The target is a CBS domain-containing protein from Pseudoteredinibacter.

Target sequence: MELAVKSLTIADFMDHDPHAIPHTANIREAVDSLLSAGVLGAPVVDEQQQVVGFVSEHDCMKDMLNGSFYQEAPLRVTSVMFSNPVTVDPGTSIIELAEVMMSGKPKNYPVVKNGKLIGLISRKHVLKALLESH

Starting binder sequence: SDDDEELTEEEEEIFREIFEAVQEVYKKAGIDLLRLSKESDDDYETFSLRELFKKAGSPDYYEAIANAYESKVKSNPKLKKAFKRMAKYYRSLQ

The two are predicted to dock like this:
């Protein structure tokens, strides 16, 4: 007897409370935010919660190691972030996302609904979805 | 490239095994996934294999991919559950 198997979606496995960084932050504020949240990277959002970029500790540290950070006003996070993050719908199949990741695409995906950030899904979430018994 | 969530060494190995299997599945089905992904333009914000296949004009690829994943179920018992789910997904798209 073959049981019907529902498609596994991004919404089923995503982080529903993603940390986000306001686009008005400078890189010091962004690093403090990432450290306080215990994450290595986060989406950057505007006042409408629209995703305008993605930034990591590495992106911020790269600028700090160039030496100008301590001598001048800190740069805005928008100057170091990746400005064109790939985003996904919460209803998208986790299978298709896994295969996109396998084609060399980004490792972390902001989940967007109605133009607004609602979640974040990573390789660890995808592995859990592929390997879990349901 | 360095904005990655940290995976354990074991998780990295599992991801690499799945990565290689996916490439082999698509190759066995007659599809060069990396070439098709590159031709579809990496500058776009959203990537969908389903939309890529529509542009290629061949929905029959879904069945070929499902059959290739079924072959992986038999040859890789370590990851059989994952490949069963992948095969079932593509069979459901016919």
């Amino acid at each position: 007897m073959e049981l019907a198997v529902k498609s596994l979606t991004i919404a089923d496995f995503m982080d529903h409370d993603p940390h986000a960084i306001p686009h008005t932050a400078n890189i010091r504020e962004a690093v403090d935010s990432l450290l306080s949240a215990g994450v290595l990277g986060a989406p950057v959002v505007d006042e409408q919660q629209q995703v305008v970029g993605f930034v990591s500790e590495h992106d911020c540290m790269k600028d700090m190691l160039n030496g100008s950070f301590y001598q001048e006003a800190p740069l805005r996070v928008t100057s170091v972030m990746f400005s064109n993050p790939v985003t996904v719908d919460p209803g998208t199949s986790i299978i298709e996302l896994a295969e996109v990741m396998m084609s060399g695409k980004p490792k972390n995906y902001p989940v967007v609904k109605n133009g607004k950030l609602i979640g974040l899904i990573s390789r660890k979430h995808v592995l859990k979805a592929l390997l879990e018994s349901h | 490239s360095d904005d990655d969530e940290e995976l354990t060494e074991e998780e990295e190995e599992i991801f690499r095994e799945i990565f290689e299997a996916v490439q082999e599945v698509y190759k066995k089905a007659g599809i060069d996934l990396l070439r098709l992904s590159k031709e579809s333009d990496d500058d776009y914000e959203t990537f969908s294999l389903r939309e890529l296949f529509k542009k290629a004009g061949s929905p029959d690829y879904y069945e070929a991919i499902a059959n290739a994943y079924e072959s992986k179920v038999k040859s890789n018992p370590k990851l059989k559950k994952a490949f069963k789910r992948m095969a079932k997904y593509y069979r459901s798209l016919q």

All structures and changes in binding described here are computational predictions, not experimental observations.

## Variant 1

What does E12D+I14Y+L33F+M86Y do to the starting binder, the first parent?

The variant scores far below the parent. In the parent, E12 forms a salt bridge with target R123, I14 rests on target L131, and M86 lies against target I95 and L130. A shorter acid and bulky tyrosines may fit these sites poorly, but the variant has no reliable placement on the target to confirm this.

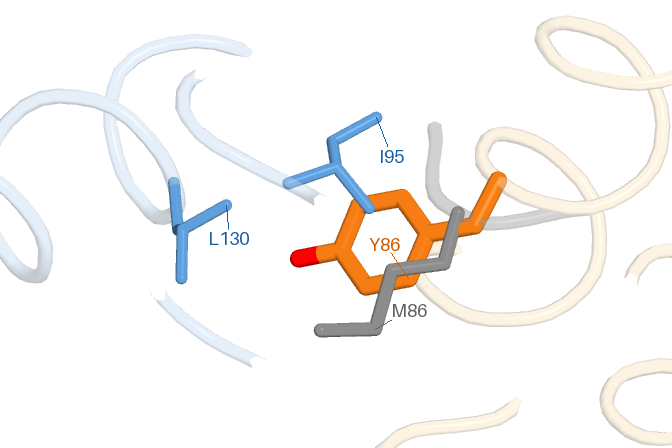
Binder edit M86Y near target I95 and L130, with the old side chain in gray, the new one in orange and target residues in blue. Here and below, any dashes link polar atoms that lie close in one sampled model; the text goes by what most predictions agree on, which may be fewer bonds.

## Variant 2

How does L7I+E45F+L49E+A82F compare with the parent?

Computed binding goes down sharply, and the binding arrangement becomes uncertain. The parent's L49 lies against target E99, so a glutamate here could bring like charges together. Its small A82 sits against target L130, where phenylalanine may lack room. Neither possibility can be separated from the loop edits at binder positions 7 and 45.

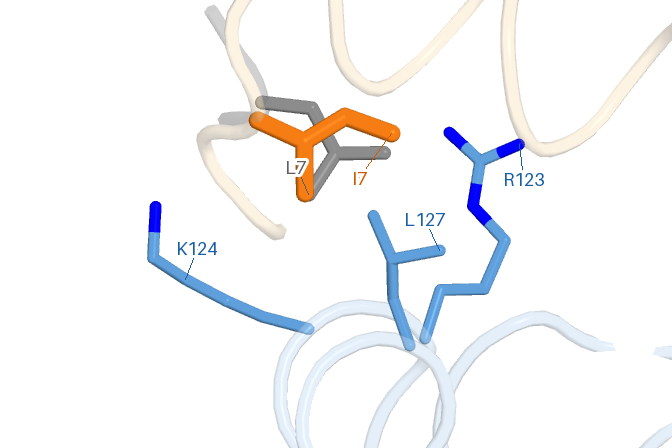
Binder edit L7I beside target R123, K124 and L127.

## Variant 3

What follows from E11L+Q23F+Y69A+L93D?

These edits are predicted to destabilize the complex greatly. No dependable structure emerges, so the clues come from the parent, where E11 pairs with target K124 and Y69 hydrogen-bonds to target E99. Leucine and alanine side chains can make neither interaction, a plausible cost. Binder Q23 only grazes the target, and L93 has no lasting contact.

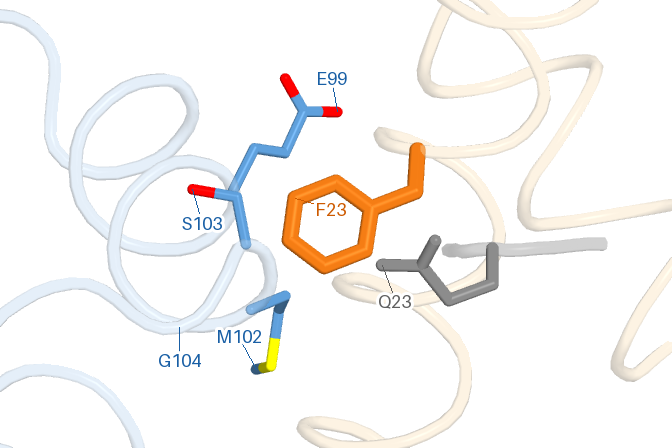
Binder edit Q23F, overlaid on the parent's pose, near target E99, M102, S103 and G104.

## Variant 4

Which way does D4E+I18A+L34Y+R50F move computed binding?

It goes down. Binder R50 loses its salt bridge to target E96, and the phenylalanine lies on target V100 instead. Binder E4 still touches target K107 but lacks the salt bridge that D4 makes, while A18 offers target M102 a smaller side chain. The new packing probably fails to repay the lost charge pairing.

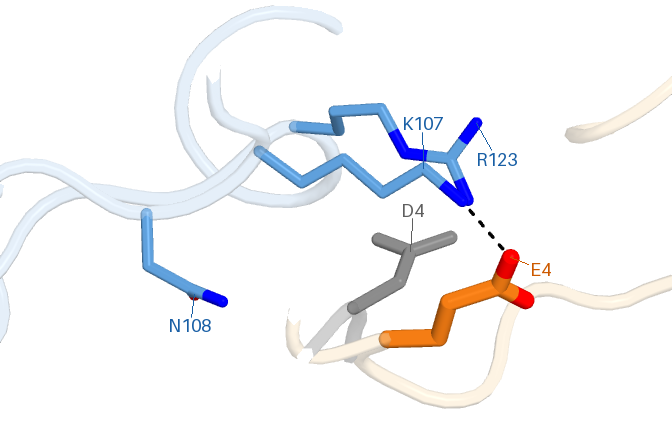
Binder edit D4E with target K107, N108 and R123.

## Variant 5

Where does E11S+D42T+R85Q+M86L stand against the parent?

It scores far lower and cannot be placed with confidence. Serine cannot reproduce the salt bridge from binder E11 to target K124, and branched leucine may fit target I95 and L130 less well than flexible M86. The parent's R85 also hydrogen-bonds to the target backbone at A129, L130 and E132, though which edit matters is unresolved.

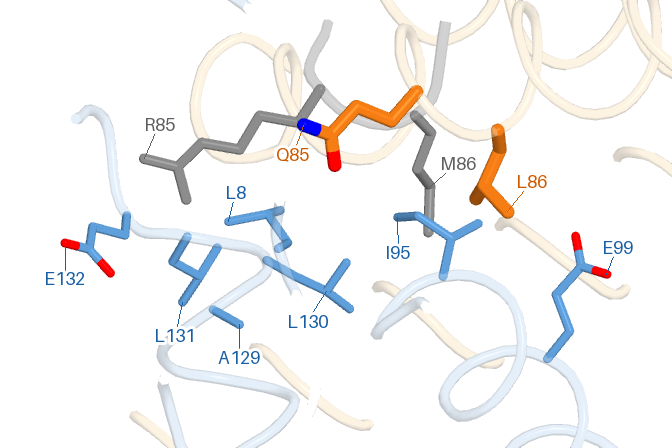
Binder edits R85Q+M86L near target I95, A129, L130 and E132.

## Variant 6

What is the effect of D42N+Y69E+R85Y+Y89F?

Computed binding falls steeply, leaving no trustworthy model of the complex. Y69E replaces a hydrogen-bond donor to target E99 with an acid that may repel it. Y89F keeps the ring but removes the hydroxyl that bonds to target E96. Both edits plausibly leave target acids with poorer partners.

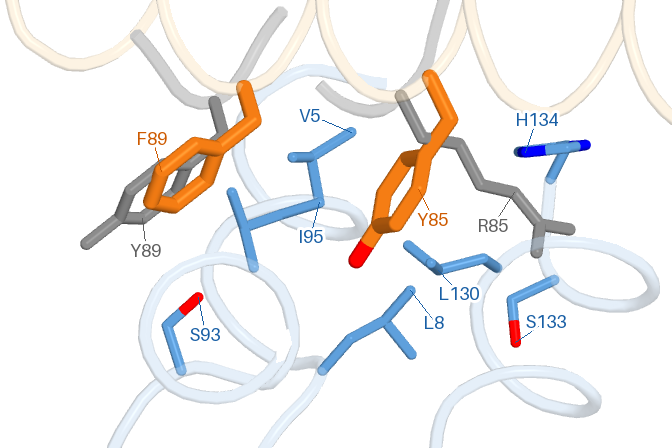
Binder edits R85Y+Y89F near target S93, I95, L130 and H134.

## Variant 7

How does the binder fare with D2L+L7S+F15D+A82W?

It scores far below the parent, and its position on the target is unclear. The parent's F15 nestles among target M101, M102, R123 and L127, while L7 lies along target R123 and K124. Short polar replacements may give up that packing, and tryptophan at binder position 82 may crowd target L130.

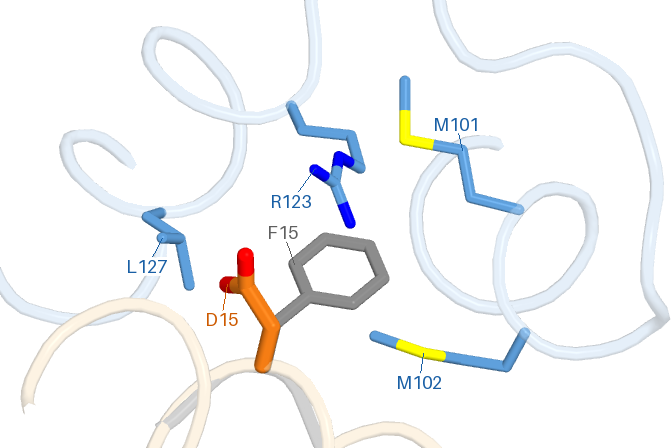
Binder edit F15D, overlaid on the parent's pose, among target M101, M102, R123 and L127.

## Variant 8

What does E11A+F19V+F47M+L49M do to the complex?

The combination is predicted to destabilize it. Binder A11 loses the salt bridge to target K124 and only brushes target L127. Binder M47 lets go of target V100, while M49 shifts onto that valine from target E99. New contacts from binder E5 to target K107 and R123 apparently do not make up the difference.

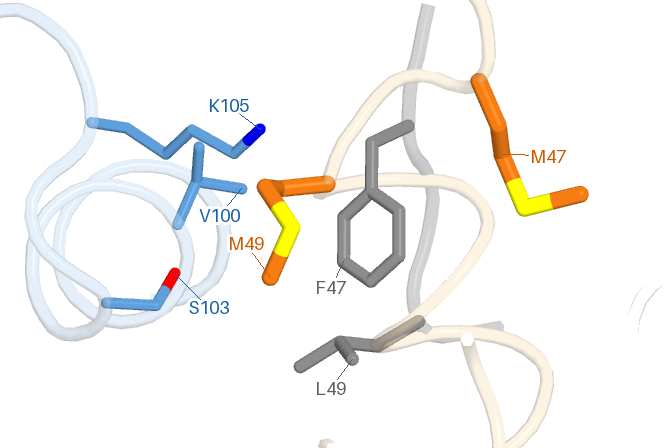
Binder edits L49M+F47M near target V100, S103 and K105, with the parent overlaid on the variant's pose.

## Variant 9

How does E11D+F15K+Q23V+F47Y score?

It scores below the parent. Binder K15 retains only target M102 from the phenylalanine's packing partners and brings a positive charge close to target R123, which likely repels it. The shorter D11 still touches target L127 but no longer pairs with target K124, and Y47 scarcely reaches target V100.

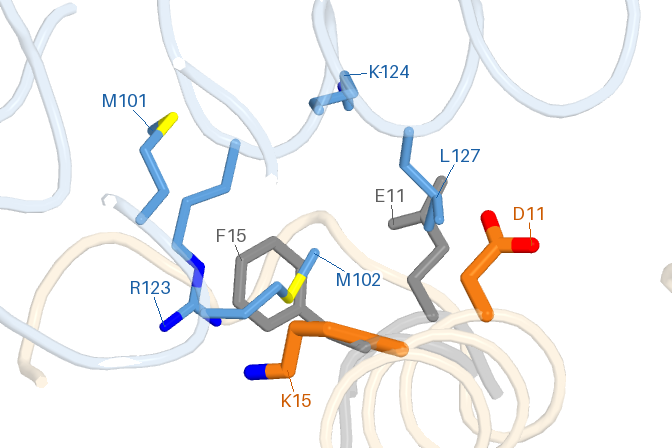
Binder edits F15K+E11D with target M101, M102, R123, K124 and L127.

## Variant 10

What happens with D4E+E12Q+L33E+M86A?

Computed binding goes down. Neutral Q12 loses the salt bridge to target R123, and E4 leaves target K107 to lie against target F54. Binder A86 still meets target I95 but no longer spans to target L130. Lost charge pairing and thinner hydrophobic packing could both contribute.

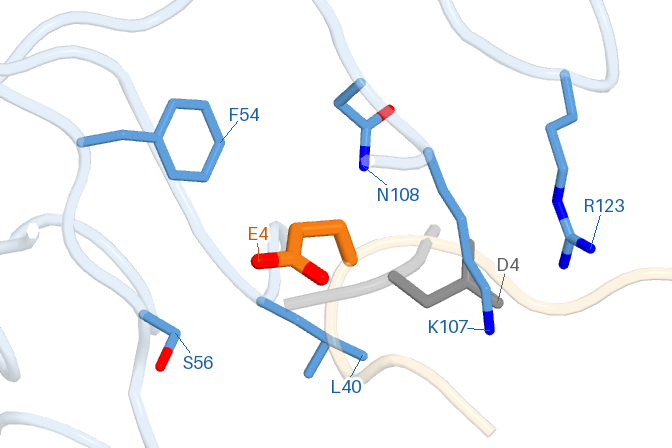
Binder edit D4E near target F54, K107 and R123.

## Variant 11

What is predicted for I14L+F19M+E45K+R85A?

The variant scores above the parent and becomes the new parent, carrying all four edits forward. Binder M19 keeps the contact with target M102, L14 only skims target L127 and L131, and K45 has no persistent partner. A85 gives up the arginine's hydrogen bonds to the target backbone and rests on target H134, so those bonds appear dispensable here. The contacts do not explain the gain.

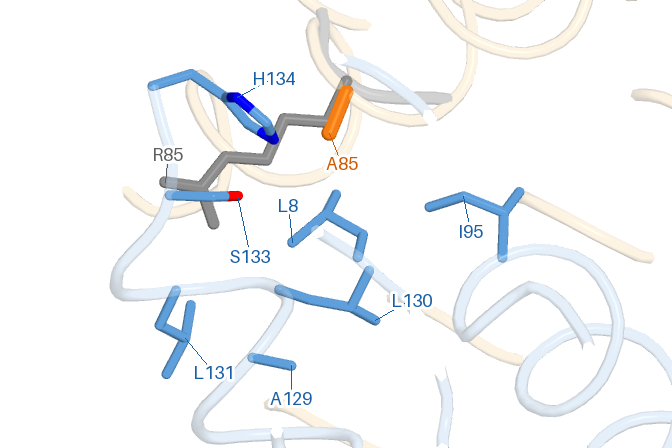
Binder edit R85A near target A129, L130, S133 and H134.

## Variant 12

How does S1D+E5D+Y89K+S92D affect this parent?

A large destabilization of the complex is predicted. The parent's Y89 lies across target V5, S93, I95 and E96 and hydrogen-bonds to that glutamate, whereas lysine keeps only target I95. Binder D5 gains a salt bridge and a hydrogen bond with target R123. Losing the tyrosine's broad contact may outweigh those gains, although no variant tests it alone.

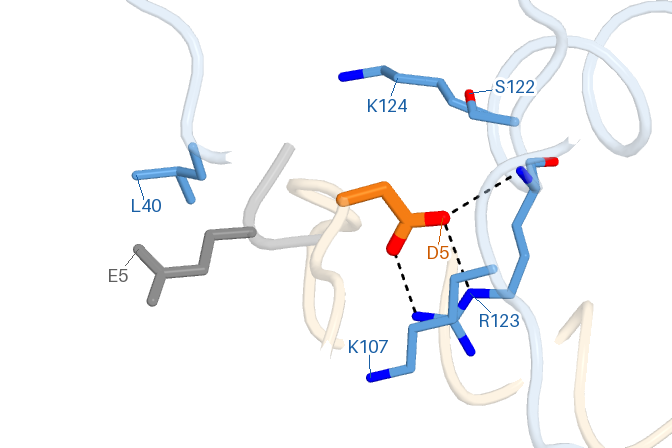
Binder edit E5D near target K107, S122 and R123.

## Variant 13

What comes of F15L+M19Y+S37R+K38E?

Computed binding is about unchanged, and the parent stays. Binder L15 holds on to target R123 and L127 but loses target M101 and M102, while Y19 remains on target M102. The longer R37 hydrogen-bonds to target S103 and the backbone of target V100. Gains on the binder's second helix may offset losses on its first.

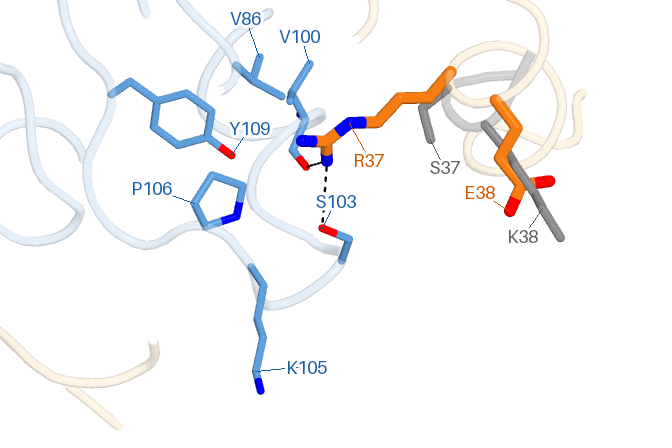
Binder edits S37R+K38E near target V100, S103 and K105.

## Variant 14

Where does D3E+L14I+I18P+Y26F land?

It scores far below the parent, with no well-defined complex. Proline at position 18, which faces target M102, removes a backbone hydrogen-bond donor and may distort the binder's first helix. Y26F also deletes the hydroxyl that bonds to target E99. These seem likelier causes than the conservative edits at binder positions 3 and 14, which make only glancing contacts in the parent.

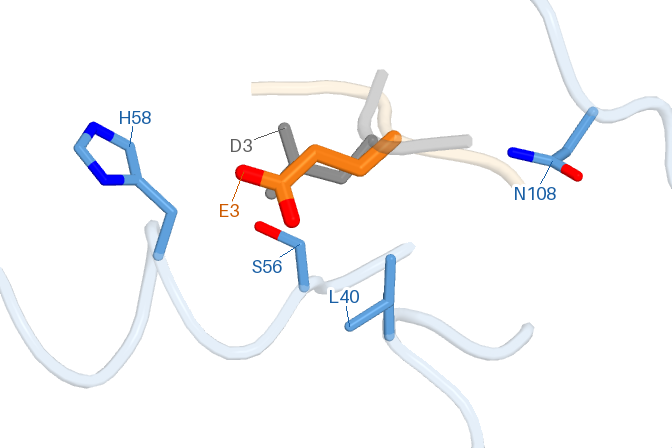
Binder edit D3E with target L40, S56, H58 and N108.

## Variant 15

How does computed binding respond to F15E+M19E+S37L+D41A?

It holds roughly level, so the edits are not kept. Binder E15 forms a salt bridge with target R123 as E12 loses its own, and both new glutamates lie against target M102. L37 adds packing on target V100 and K105. Binder position 15 can thus do without a ring in this combination, perhaps because glutamate both packs and reaches the arginine.

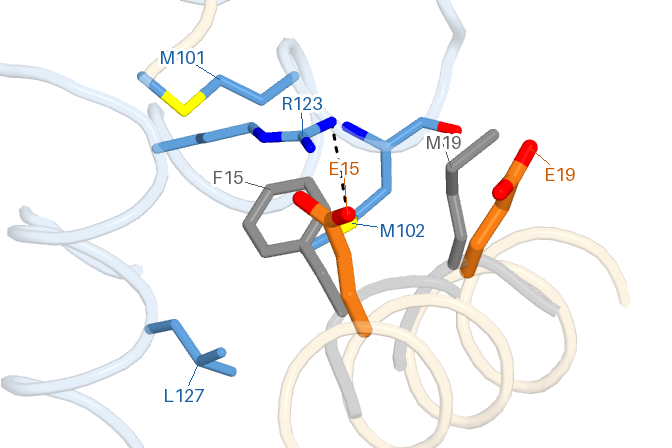
Binder edits F15E+M19E with target M101, M102, R123 and L127.

## Variant 16

What is the result of V22I+S37M+L49V+S75E?

The edits are predicted to stabilize the complex, and this variant becomes the parent. Binder I22, one carbon larger than valine, adds target A98 to its contacts with target E99 and M102. V49 shifts from target E99 to target E96 and hydrogen-bonds to it through the binder backbone, while binder S48 also gains a bond to that acid. M37 touches the target only lightly, and E75 has no stable contact. Fuller packing and better pairing of target E96 are plausible, unseparated causes.

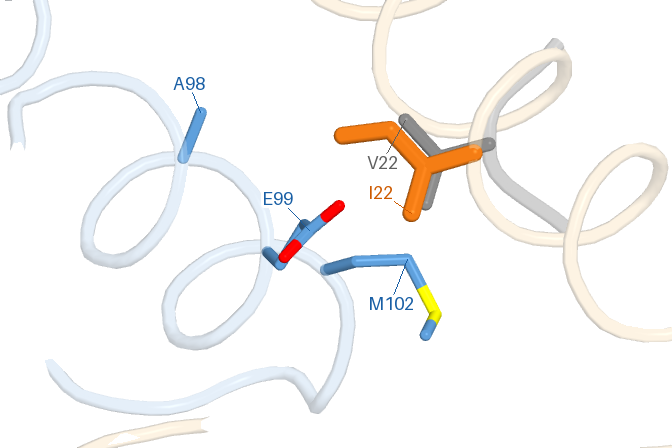
Binder edit V22I beside target A98, E99 and M102.

## Variant 17

How does M19Y+K45I+M86F+Y90N compare?

Computed binding goes down. The short N90 loses the tyrosine's packing and hydrogen bond with target E99. I45 lacks the backbone-mediated bonds that the parent's K45 now makes with target T87, V49 comes away from target E96, and Y19 loses target M101. F86 adds contact with target A98, apparently too little to compensate.

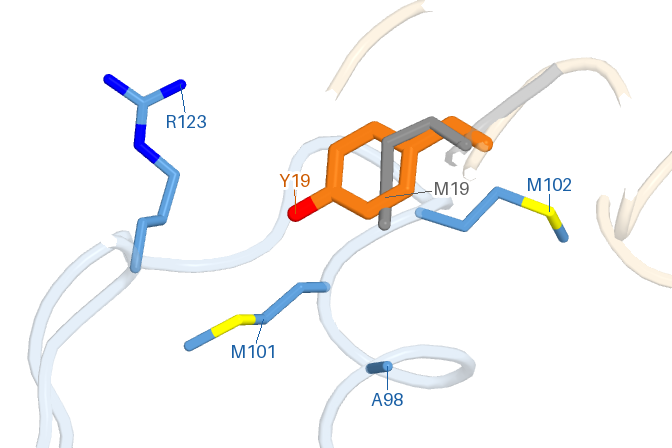
Binder edit M19Y with target A98, M101, M102 and R123.

## The final design

Variant 16 is the best overall and scores far above the start. It carries I14L+F19M+E45K+R85A together with V22I+S37M+L49V+S75E.

Final binder sequence: SDDDEELTEEEEELFREIMEAIQEVYKKAGIDLLRLMKESDDDYKTFSVRELFKKAGSPDYYEAIANAYESKVKENPKLKKAFKAMAKYYRSLQ

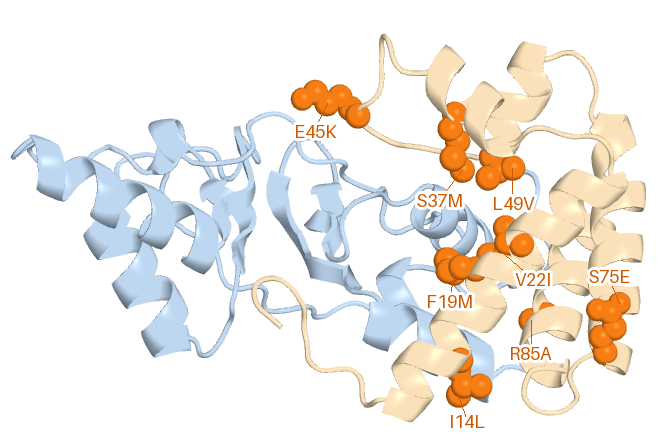
The final complex, with the target in pale blue, the binder in pale orange and side chains that differ from the start as orange spheres.

## What the target wants

Because the edits always come in groups, preferences at single positions are inferences. The predictions favor hydrophobic side chains of moderate size against the target's helices: binder M19 and I22 around target M102, I18 and a small A82 on target L130, and M86 spanning target I95 and L130. Binder positions 15 and 19 accept some variety, at least when position 37 adds contacts.

They also favor hydrogen-bond donors around the target's acids. Binder Y26, Y69 and Y90 serve target E99, while S48, R50, Y89 and the V49 backbone serve target E96. Binder glutamates 11 and 12 supply the charge and reach to pair with target K124 and R123, and the loop holding K45 and F47 meets target T87 and V100.

The predictions argue against removing those tyrosine hydroxyls, shortening or neutralizing those glutamates, and replacing binder R50 or M86. They likewise disfavor a bulky ring at binder position 82, proline within the first helix, and like charges beside target E99 or R123.